The starting design was a nanobody modelled against an immunity protein 35 domain-containing protein from Pseudomonadota, which it met with all three CDR loops and part of its framework. All structures and binding effects here are model predictions, and experiments might show otherwise.

Target sequence: MPAITAADAFSLAQERLTQLARSANEQFEFLVDETREVEQGWVFFFNSVDFVRTRNPLYALAGNGPIFVSLEGKILSLPSTIPWEDSLRQYLLRRG

Starting nanobody: QVQLVESGGGMVQPGGSLRLSCAASGFTYKVPYESWVRRAPGKGPEWVSTISRSGGSTDYADSVKGRFTISRDNAKNTLYLQMNSLKPEDTALYYCAKFGTEGGGFTIYWGQGTQVTVSS

Backbone model:
Amino acid sequence: MPAITAADAFSLAQERLTQLARSANEQFEFLVDETREVEQGWVFFFNSVDFVRTRNPLYALAGNGPIFVSLEGKILSLPSTIPWEDSLRQYLLRRG
Amino acid sequence: QVQLVESGGGMVQPGGSLRLSCAASGFTYKVPYESWVRRAPGKGPEWVSTISRSGGSTDYADSVKGRFTISRDNAKNTLYLQMNSLKPEDTALYYCAKFGTEGGGFTIYWGQGTQVTVSS
Repeated sequence: MPAITAADAFSLAQERLTQLARSANEQFEFLVDETREVEQGWVFFFNSVDFVRTRNPLYALAGNGPIFVSLEGKILSLPSTIPWEDSLRQYLLRRG
Repeated sequence: QVQLVESGGGMVQPGGSLRLSCAASGFTYKVPYESWVRRAPGKGPEWVSTISRSGGSTDYADSVKGRFTISRDNAKNTLYLQMNSLKPEDTALYYCAKFGTEGGGFTIYWGQGTQVTVSS
């Protein structure tokens, strides 16, 4: 099965972000310029709409781990408690 | 270890100028945004200015617009705030802030601050 496109990955990440926003009773938006393309997929960062749109750091929320989307379209919310690179590495090793 | 160090503060008369610097070390990647925030005596923090990673987008609080200019030198990994036409109400401890992801998500790193005092 061919890898999904970056546009497909963003759409999947948006689905997850909408779920996270609803659960948290928050308004979130992606920091699109910070998206990281890695060998295994994409990592999407987000924060409050107020932070993303105003770039005022006083509106920044802590504890919002990024969303990873694999080349196969698998979606994973990475924890905010360890570096995202380490979290992704652990995930990839576990899946073999 | 991530470190932010502000410098360039001091005492200046109204109408004067100062340039603040914020030297950053320990970051392993470029951050999306860098900001200046100030805290006047007895007051809460007040946002001053933000610049994008590329330096192509800047924003300012209304109170400083036209008088302050945020910039950065990518080669030196240093953020600047040029402050002109200073007023007594600009007196504050000035902090720089950088956006990073080393903590597993979205982290704002703060410096210790540099004091700016505007008085006659």

Residues are numbered sequentially along each chain, not by an antibody scheme. The binder's framework residues P45, W47 and W110 lay against the target's N56, P57 and L58. CDR2 gathered T50, S57 and D59 around target R55, while Y33 of CDR1 joined F99 and F106 of CDR3 over the target's hydrophobic L31 and F51. Elsewhere in CDR3, G104 formed a backbone hydrogen bond with target I82.

## Trial 1: T101Y

T101Y replaced a CDR3 threonine that rested on F45, in a target strand. The variant outperformed the starting design in silico and became the current lead. The tyrosine kept that contact, reached target L31 and hydrogen-bonded to the backbone of target F46, although binder F106 lost touch with L31. A long aromatic side chain with a polar tip probably covered this surface more fully.

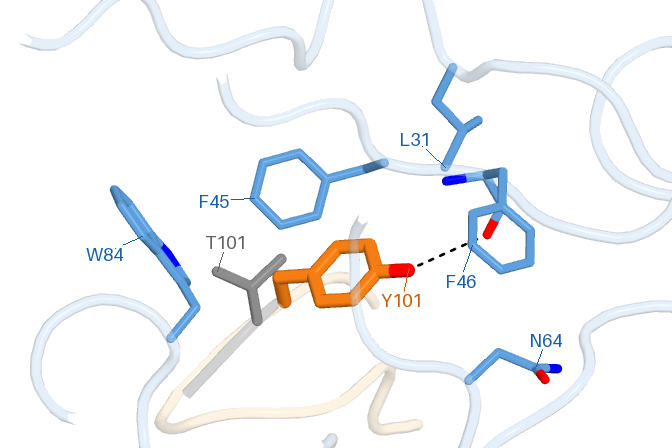
T101Y near target L31, F45, F46, N64 and W84, with the old side chain gray, the new one orange and target residues blue. Here and below, any dashes link polar atoms that lie close in one sampled model; the text follows the consensus of the predictions, so the two can differ.

## Trial 2: F106I

F106I changed a CDR3 ring lying against target F51 and A60. Predicted binding was stronger, and the substitution was kept. Isoleucine held both contacts, while binder Y101 gained contacts with target E34 and R36, and the bond from binder G104 to target I82 reappeared. The smaller side chain may have let the loop settle more closely.

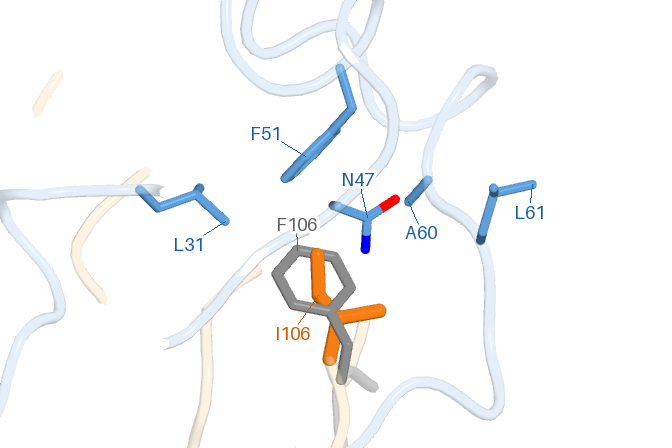
F106I among target L31, N47, F51, A60 and L61.

## Trial 3: F99T

F99T shortened a CDR3 residue that touched target F51, R55 and P57. It was computed to be highly unfavorable, and the current lead stood. Threonine only grazed F51, and binder Y101 lost its hydrogen bonds to target R36, F46 and N47. In this background the ring seemed to support the loop, and new contacts elsewhere did not compensate.

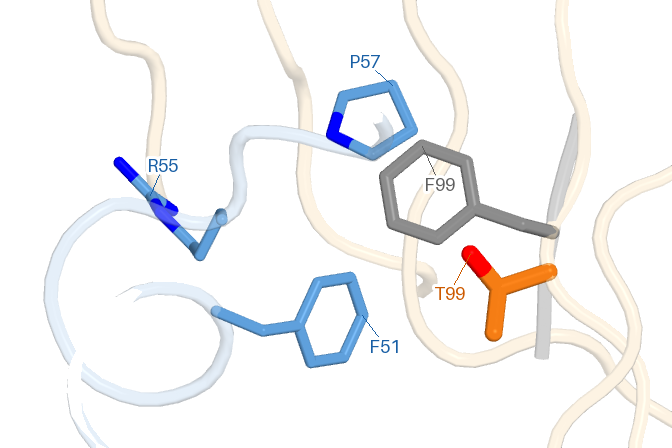
F99T beside target F51, R55 and P57.

## Trial 4: G103H

G103H added a side chain where CDR3 skimmed target F45, I82, P83 and W84. Predicted binding was essentially unchanged, and the substitution was not carried forward. Histidine lay against I82 and P83, but the added contact apparently offered no net benefit.

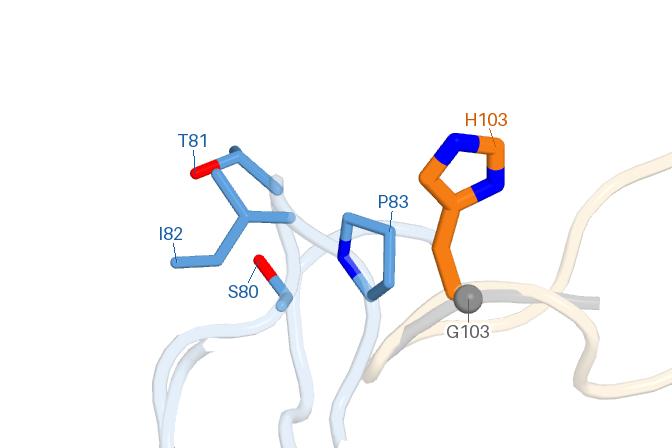
G103H alongside target S80, T81, I82 and P83.

## Trial 5: Y33W and I108V

Y33W enlarged a CDR1 residue resting on target R55, and I108V trimmed a CDR3 residue on target P57. The pair was predicted to be helpful and entered the current lead. Tryptophan spread across target L31, F51, V52 and R55, while valine retained P57. Binder S35 gained a hydrogen bond to the R55 backbone and binder D59 a salt bridge to its side chain, though some CDR3 contacts lapsed. The broader ring may have contributed, but neither substitution was tested alone.

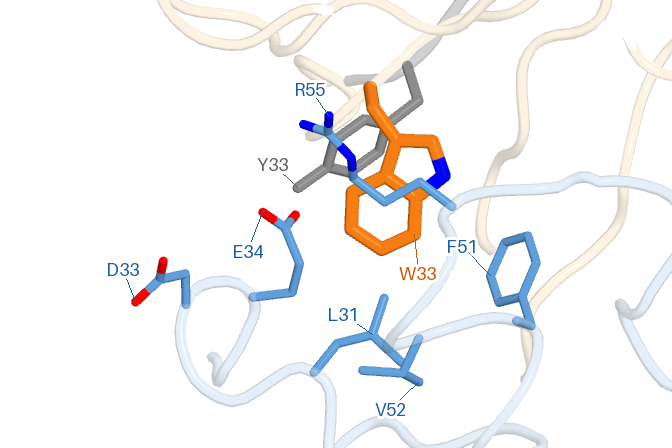
Y33W with target L31, D33, E34, F51, V52 and R55.

## Trial 6: K30E

K30E reversed the charge of a CDR1 lysine at the fringe of target E34. The variant underperformed the current lead in silico and was set aside. Glutamate found no lasting partner, and binder S35 and D59 lost their bonds to target R55. Removing a positive charge near E34 plausibly cost an attraction that needed no close contact.

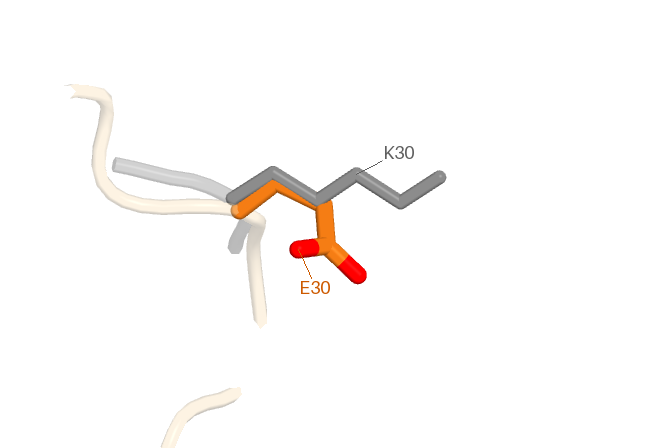
K30E, with the old binder overlaid on the new pose and no target residue near enough to draw.

## Trial 7: F99T

F99T was tried again, now with tryptophan at binder position 33 and the phenylalanine touching target L31 and F51. Predicted binding was weaker, so F99 stayed. Threonine kept F51 but not L31. The CDR3 backbone gained hydrogen bonds to target S80, while binder S35 and S57 lost theirs to target R55. The penalty was milder than in trial 3, suggesting that the ring's value depended on its neighbors.

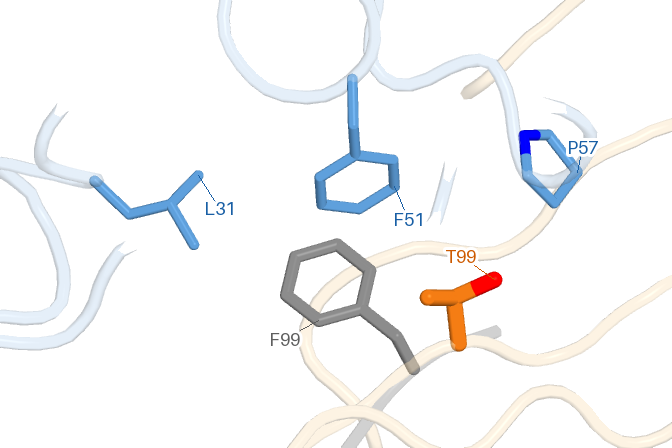
F99T near target L31, F51 and P57.

## Trial 8: G105R

G105R replaced a CDR3 glycine that brushed target N64, G65, P66 and S80. It was predicted to be very harmful and was dropped. Arginine lay against S80, but binder W33, D59 and F99 lost contacts with target V52, R55 and L31, respectively. A bulky residue so near the target's loops may have shifted the wider interface.

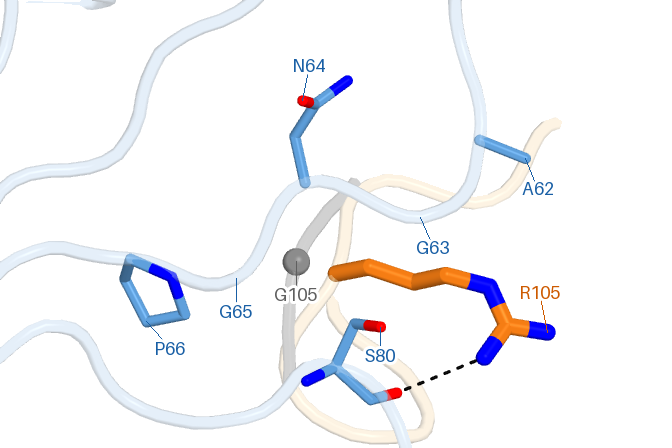
G105R beside target A62, G63, N64, G65, P66 and S80.

## Trial 9: K30S

K30S put a small neutral residue in place of the lysine near target E34. The change was computed to be unfavorable, and lysine remained. Serine made no stable contact, and binder S35 and D59 again let go of target R55. Since neutral and acidic replacements both fell short, loss of the lysine was a likelier cause than repulsion alone.

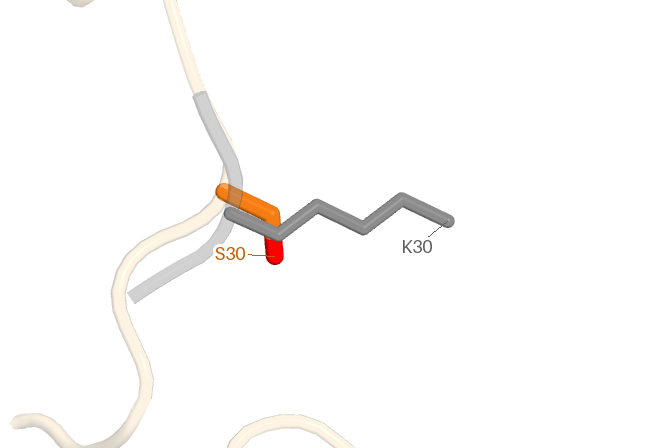
K30S, with no target residue close enough to be shown.

## Trial 10: S57T

S57T added a methyl group to a CDR2 serine that hydrogen-bonded to target R55. This variant underperformed in silico and was not kept. Threonine scarcely reached R55, and the salt bridge from binder D59 also disappeared. Although the hydroxyl survived, branching probably made it harder to orient toward the arginine.

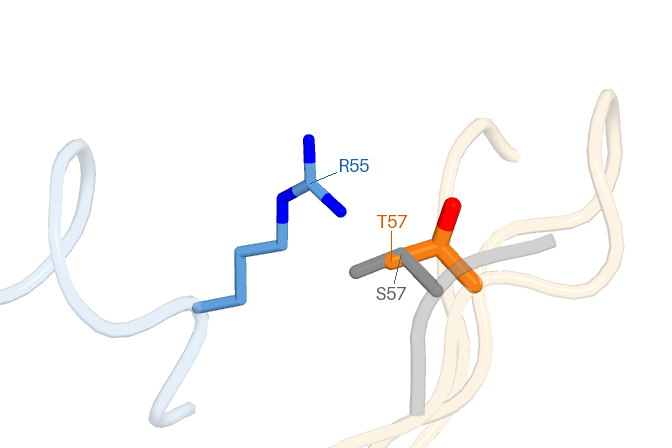
S57T next to target R55.

## Trial 11: Y101R

Y101R exchanged the CDR3 tyrosine that lay on target E34 and F45 and hydrogen-bonded to E34. Predicted binding weakened, leaving the current lead in place. Arginine kept F45 and formed a salt bridge with E34, but came close to the positive target R36. That repulsion, along with loss of the ring, may have outweighed the new ion pair.

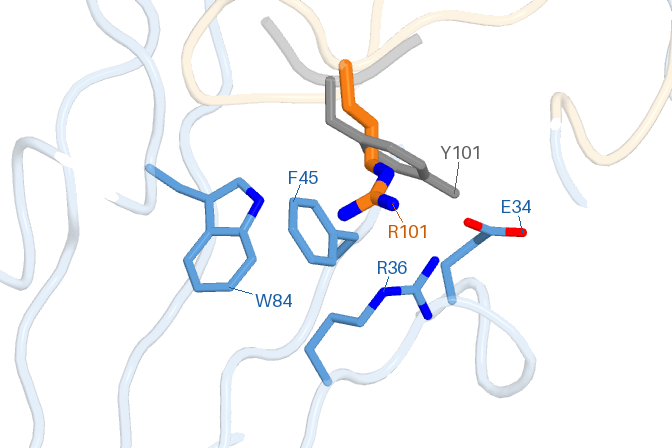
Y101R among target E34, R36, F45 and W84.

## Trial 12: P32L, W33Y, F99T and E102D

In CDR1, P32L changed a proline on target E34, and W33Y reverted the tryptophan spanning target L31, F51, V52 and R55. In CDR3, F99T removed the ring on L31 and F51, and E102D shortened a residue grazing target P83. Together they outperformed the current lead in silico, and all were carried forward.

Binder L32 stayed on E34, Y33 held F51 and R55, T99 touched F51, and D102 only skimmed target S80. Binder K30 gained a salt bridge with E34, G104 a backbone hydrogen bond with S80, and I106 a contact with target N47, while Y101 lost its hydrogen bond to E34. F99T, twice computed to be unfavorable alone, was thus accommodated in company. The loops may have repacked together, and no single substitution could be credited.

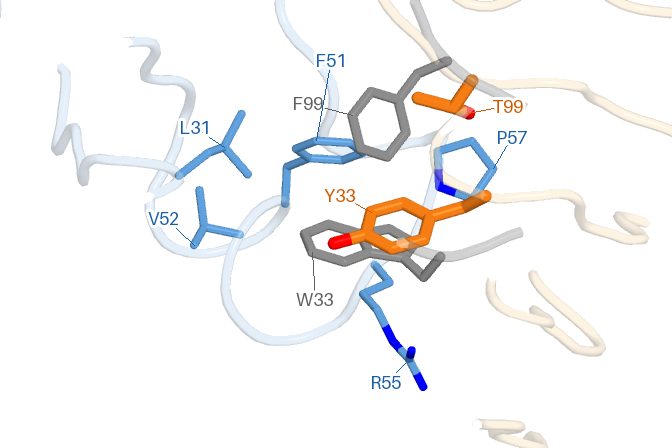
W33Y and F99T with target L31, F51, V52, R55 and P57.

## Trial 13: G104L and I106T

G104L altered the CDR3 glycine whose backbone bonded to target S80 and I82, while I106T placed a polar group where isoleucine touched target L31, N47 and F51. Predicted binding was far weaker, and neither was kept. Leucine lay along target S80 to P83 without those backbone bonds. Threonine hydrogen-bonded to N47 and kept F51 but lost L31. Either the broken backbone pairing or the reduced hydrophobic cover could have been responsible.

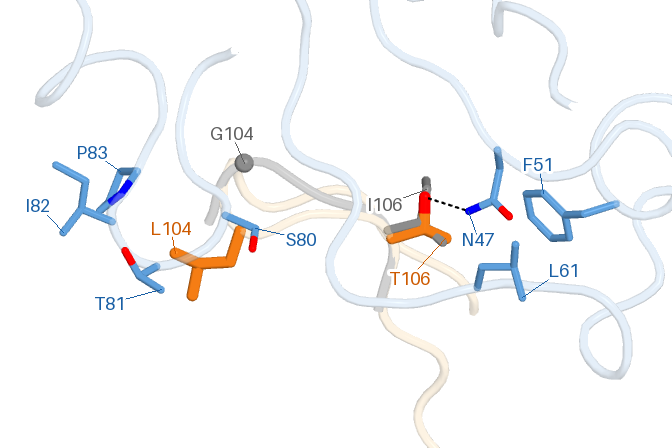
G104L and I106T near target N47, F51, L61 and S80 to P83.

## Trial 14: D59P

D59P removed the CDR2 aspartate that formed a salt bridge with target R55. It was predicted to be harmful, so aspartate stayed. Proline made only glancing contact with target T54, and binder I106 lost target N47. The missing charge was the simplest explanation, although proline might also have strained the backbone.

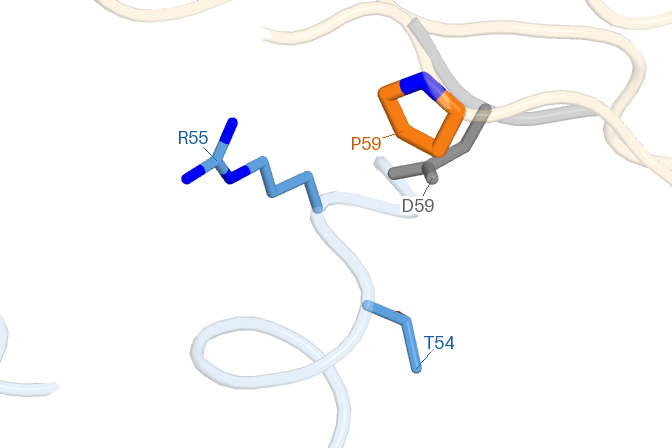
D59P beside target T54 and R55.

## Trial 15: T99W, Y101N, G103L and G105N

Within CDR3, T99W changed a residue on target F51, and Y101N one on target E34 and F45. G103L and G105N replaced glycines lying lightly against target S80 and its surroundings. The set greatly underperformed in silico and was discarded. The binder could not be placed reliably on the target, so no contacts were available to explain the result.

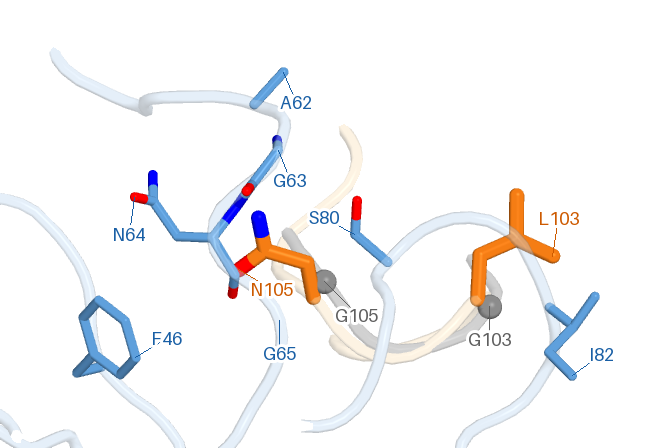
G103L and G105N with target F46, A62 to G65, S80 and I82.

## Trial 16: D59T, Y101V, G103P and I106L

D59T replaced the salt-bridge partner of target R55, and Y101V the ring on target E34 and F45. G103P changed a glycine near target P83 and W84, and I106L reshaped the residue on target L31, N47 and F51. The combination was computed to be strongly unfavorable and was not adopted. Threonine lost the salt bridge, valine kept only F45, and leucine lost L31. Proline touched P83 and bonded to the W84 backbone, but binder G104 lost its bond to target S80. Several of these losses may have added up.

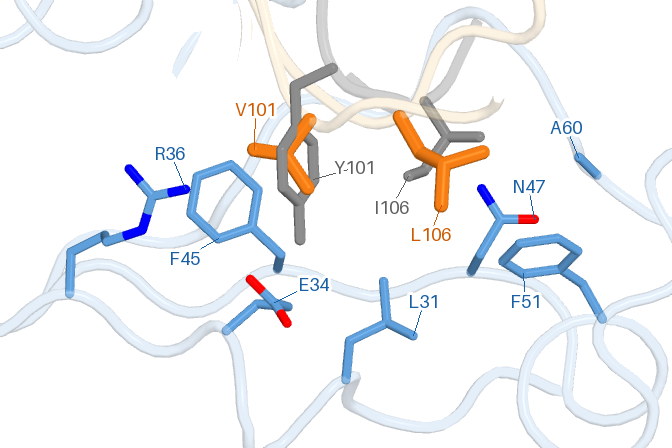
I106L and Y101V among target L31, E34, R36, F45, N47, F51 and A60.

## Trial 17: Y33W, S57D, G103W and I106M

Y33W enlarged the ring on target F51 and R55, and S57D replaced a hydrogen-bond partner of R55. G103W changed the glycine skimming target I82 and P83, and I106M the isoleucine on target L31, N47 and F51. Predicted binding was much weaker, and the current lead was retained. Binder W33 reached L31, W103 lay along target T81 to P83, and M106 lost N47. Binder D57 formed a salt bridge with R55, but D59 lost its own, and G104 parted from target S80. The new contacts seemingly came at the expense of established ones.

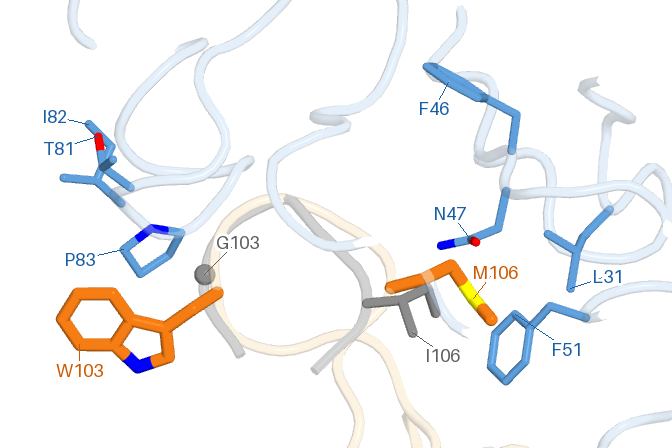
I106M and G103W near target L31, F46, N47, F51 and T81 to P83.

## Trial 18: L32E, S57Y, Y101F and G103Y

L32E put an acid where leucine touched target E34, and S57Y enlarged the serine bonded to target R55. Y101F removed the hydroxyl from the ring on target E34 and F45, and G103Y replaced the glycine near target P83. The set was predicted to be very harmful and was not kept.

Binder E32 paired with target R36 but sat near the like-charged E34, which lost its salt bridge to binder K30. Binder Y57 lay on R55 and bonded to the backbone of target T54, F101 added target L31, and Y103 touched P83. Meanwhile binder D59 lost R55, and G104 lost target S80. Disrupted polar pairings probably outweighed the added packing, though the individual effects could not be separated.

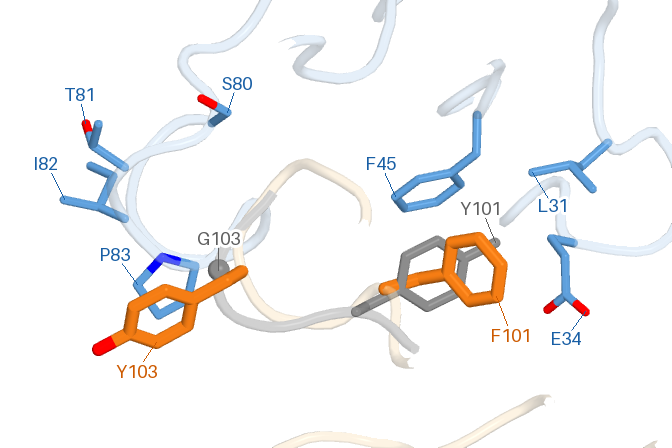
Y101F and G103Y with target L31, E34, F45 and S80 to P83.

## The final design and what the target favors

The best design came from trial 12 and differed from the start by P32L, F99T, T101Y, E102D, F106I and I108V. It far outperformed the starting design in silico, with an interface predicted at moderate confidence.

Final nanobody: QVQLVESGGGMVQPGGSLRLSCAASGFTYKVLYESWVRRAPGKGPEWVSTISRSGGSTDYADSVKGRFTISRDNAKNTLYLQMNSLKPEDTALYYCAKTGYDGGGITVYWGQGTQVTVSS

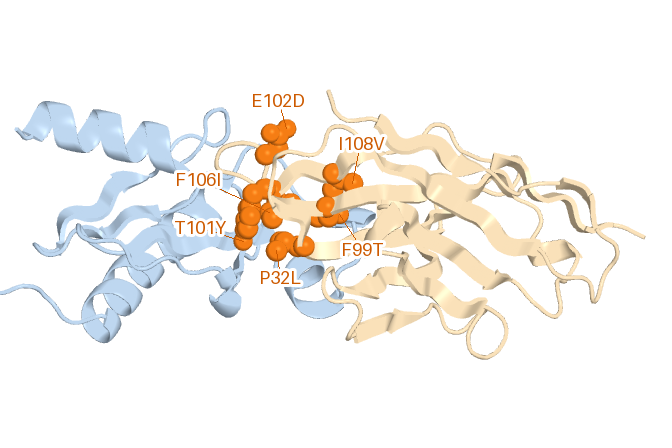
The final complex, with the target pale blue, the binder pale orange and side chains that differ from the start as orange spheres.

The predictions favored hydrophobic cover over the target's L31, F45 and F51, with the clearest support for tyrosine at binder position 101 and isoleucine at 106. An aromatic residue at binder position 33 spanned target F51 and R55, while threonine at 99 was favored only alongside other substitutions. Binder V37, P45, W47 and W110 covered target N56 to L58, but were never varied.

Around this core, the predictions favored specific polar partners: binder K30 near target E34, and binder S57 and D59 at target R55. They also favored glycine at binder position 105 and, on less direct evidence, at 104, whose backbone paired with target S80 and I82. They argued against bulk at those glycines, arginine at binder position 101 beside target R36, and new contacts gained at the cost of existing salt bridges and backbone hydrogen bonds.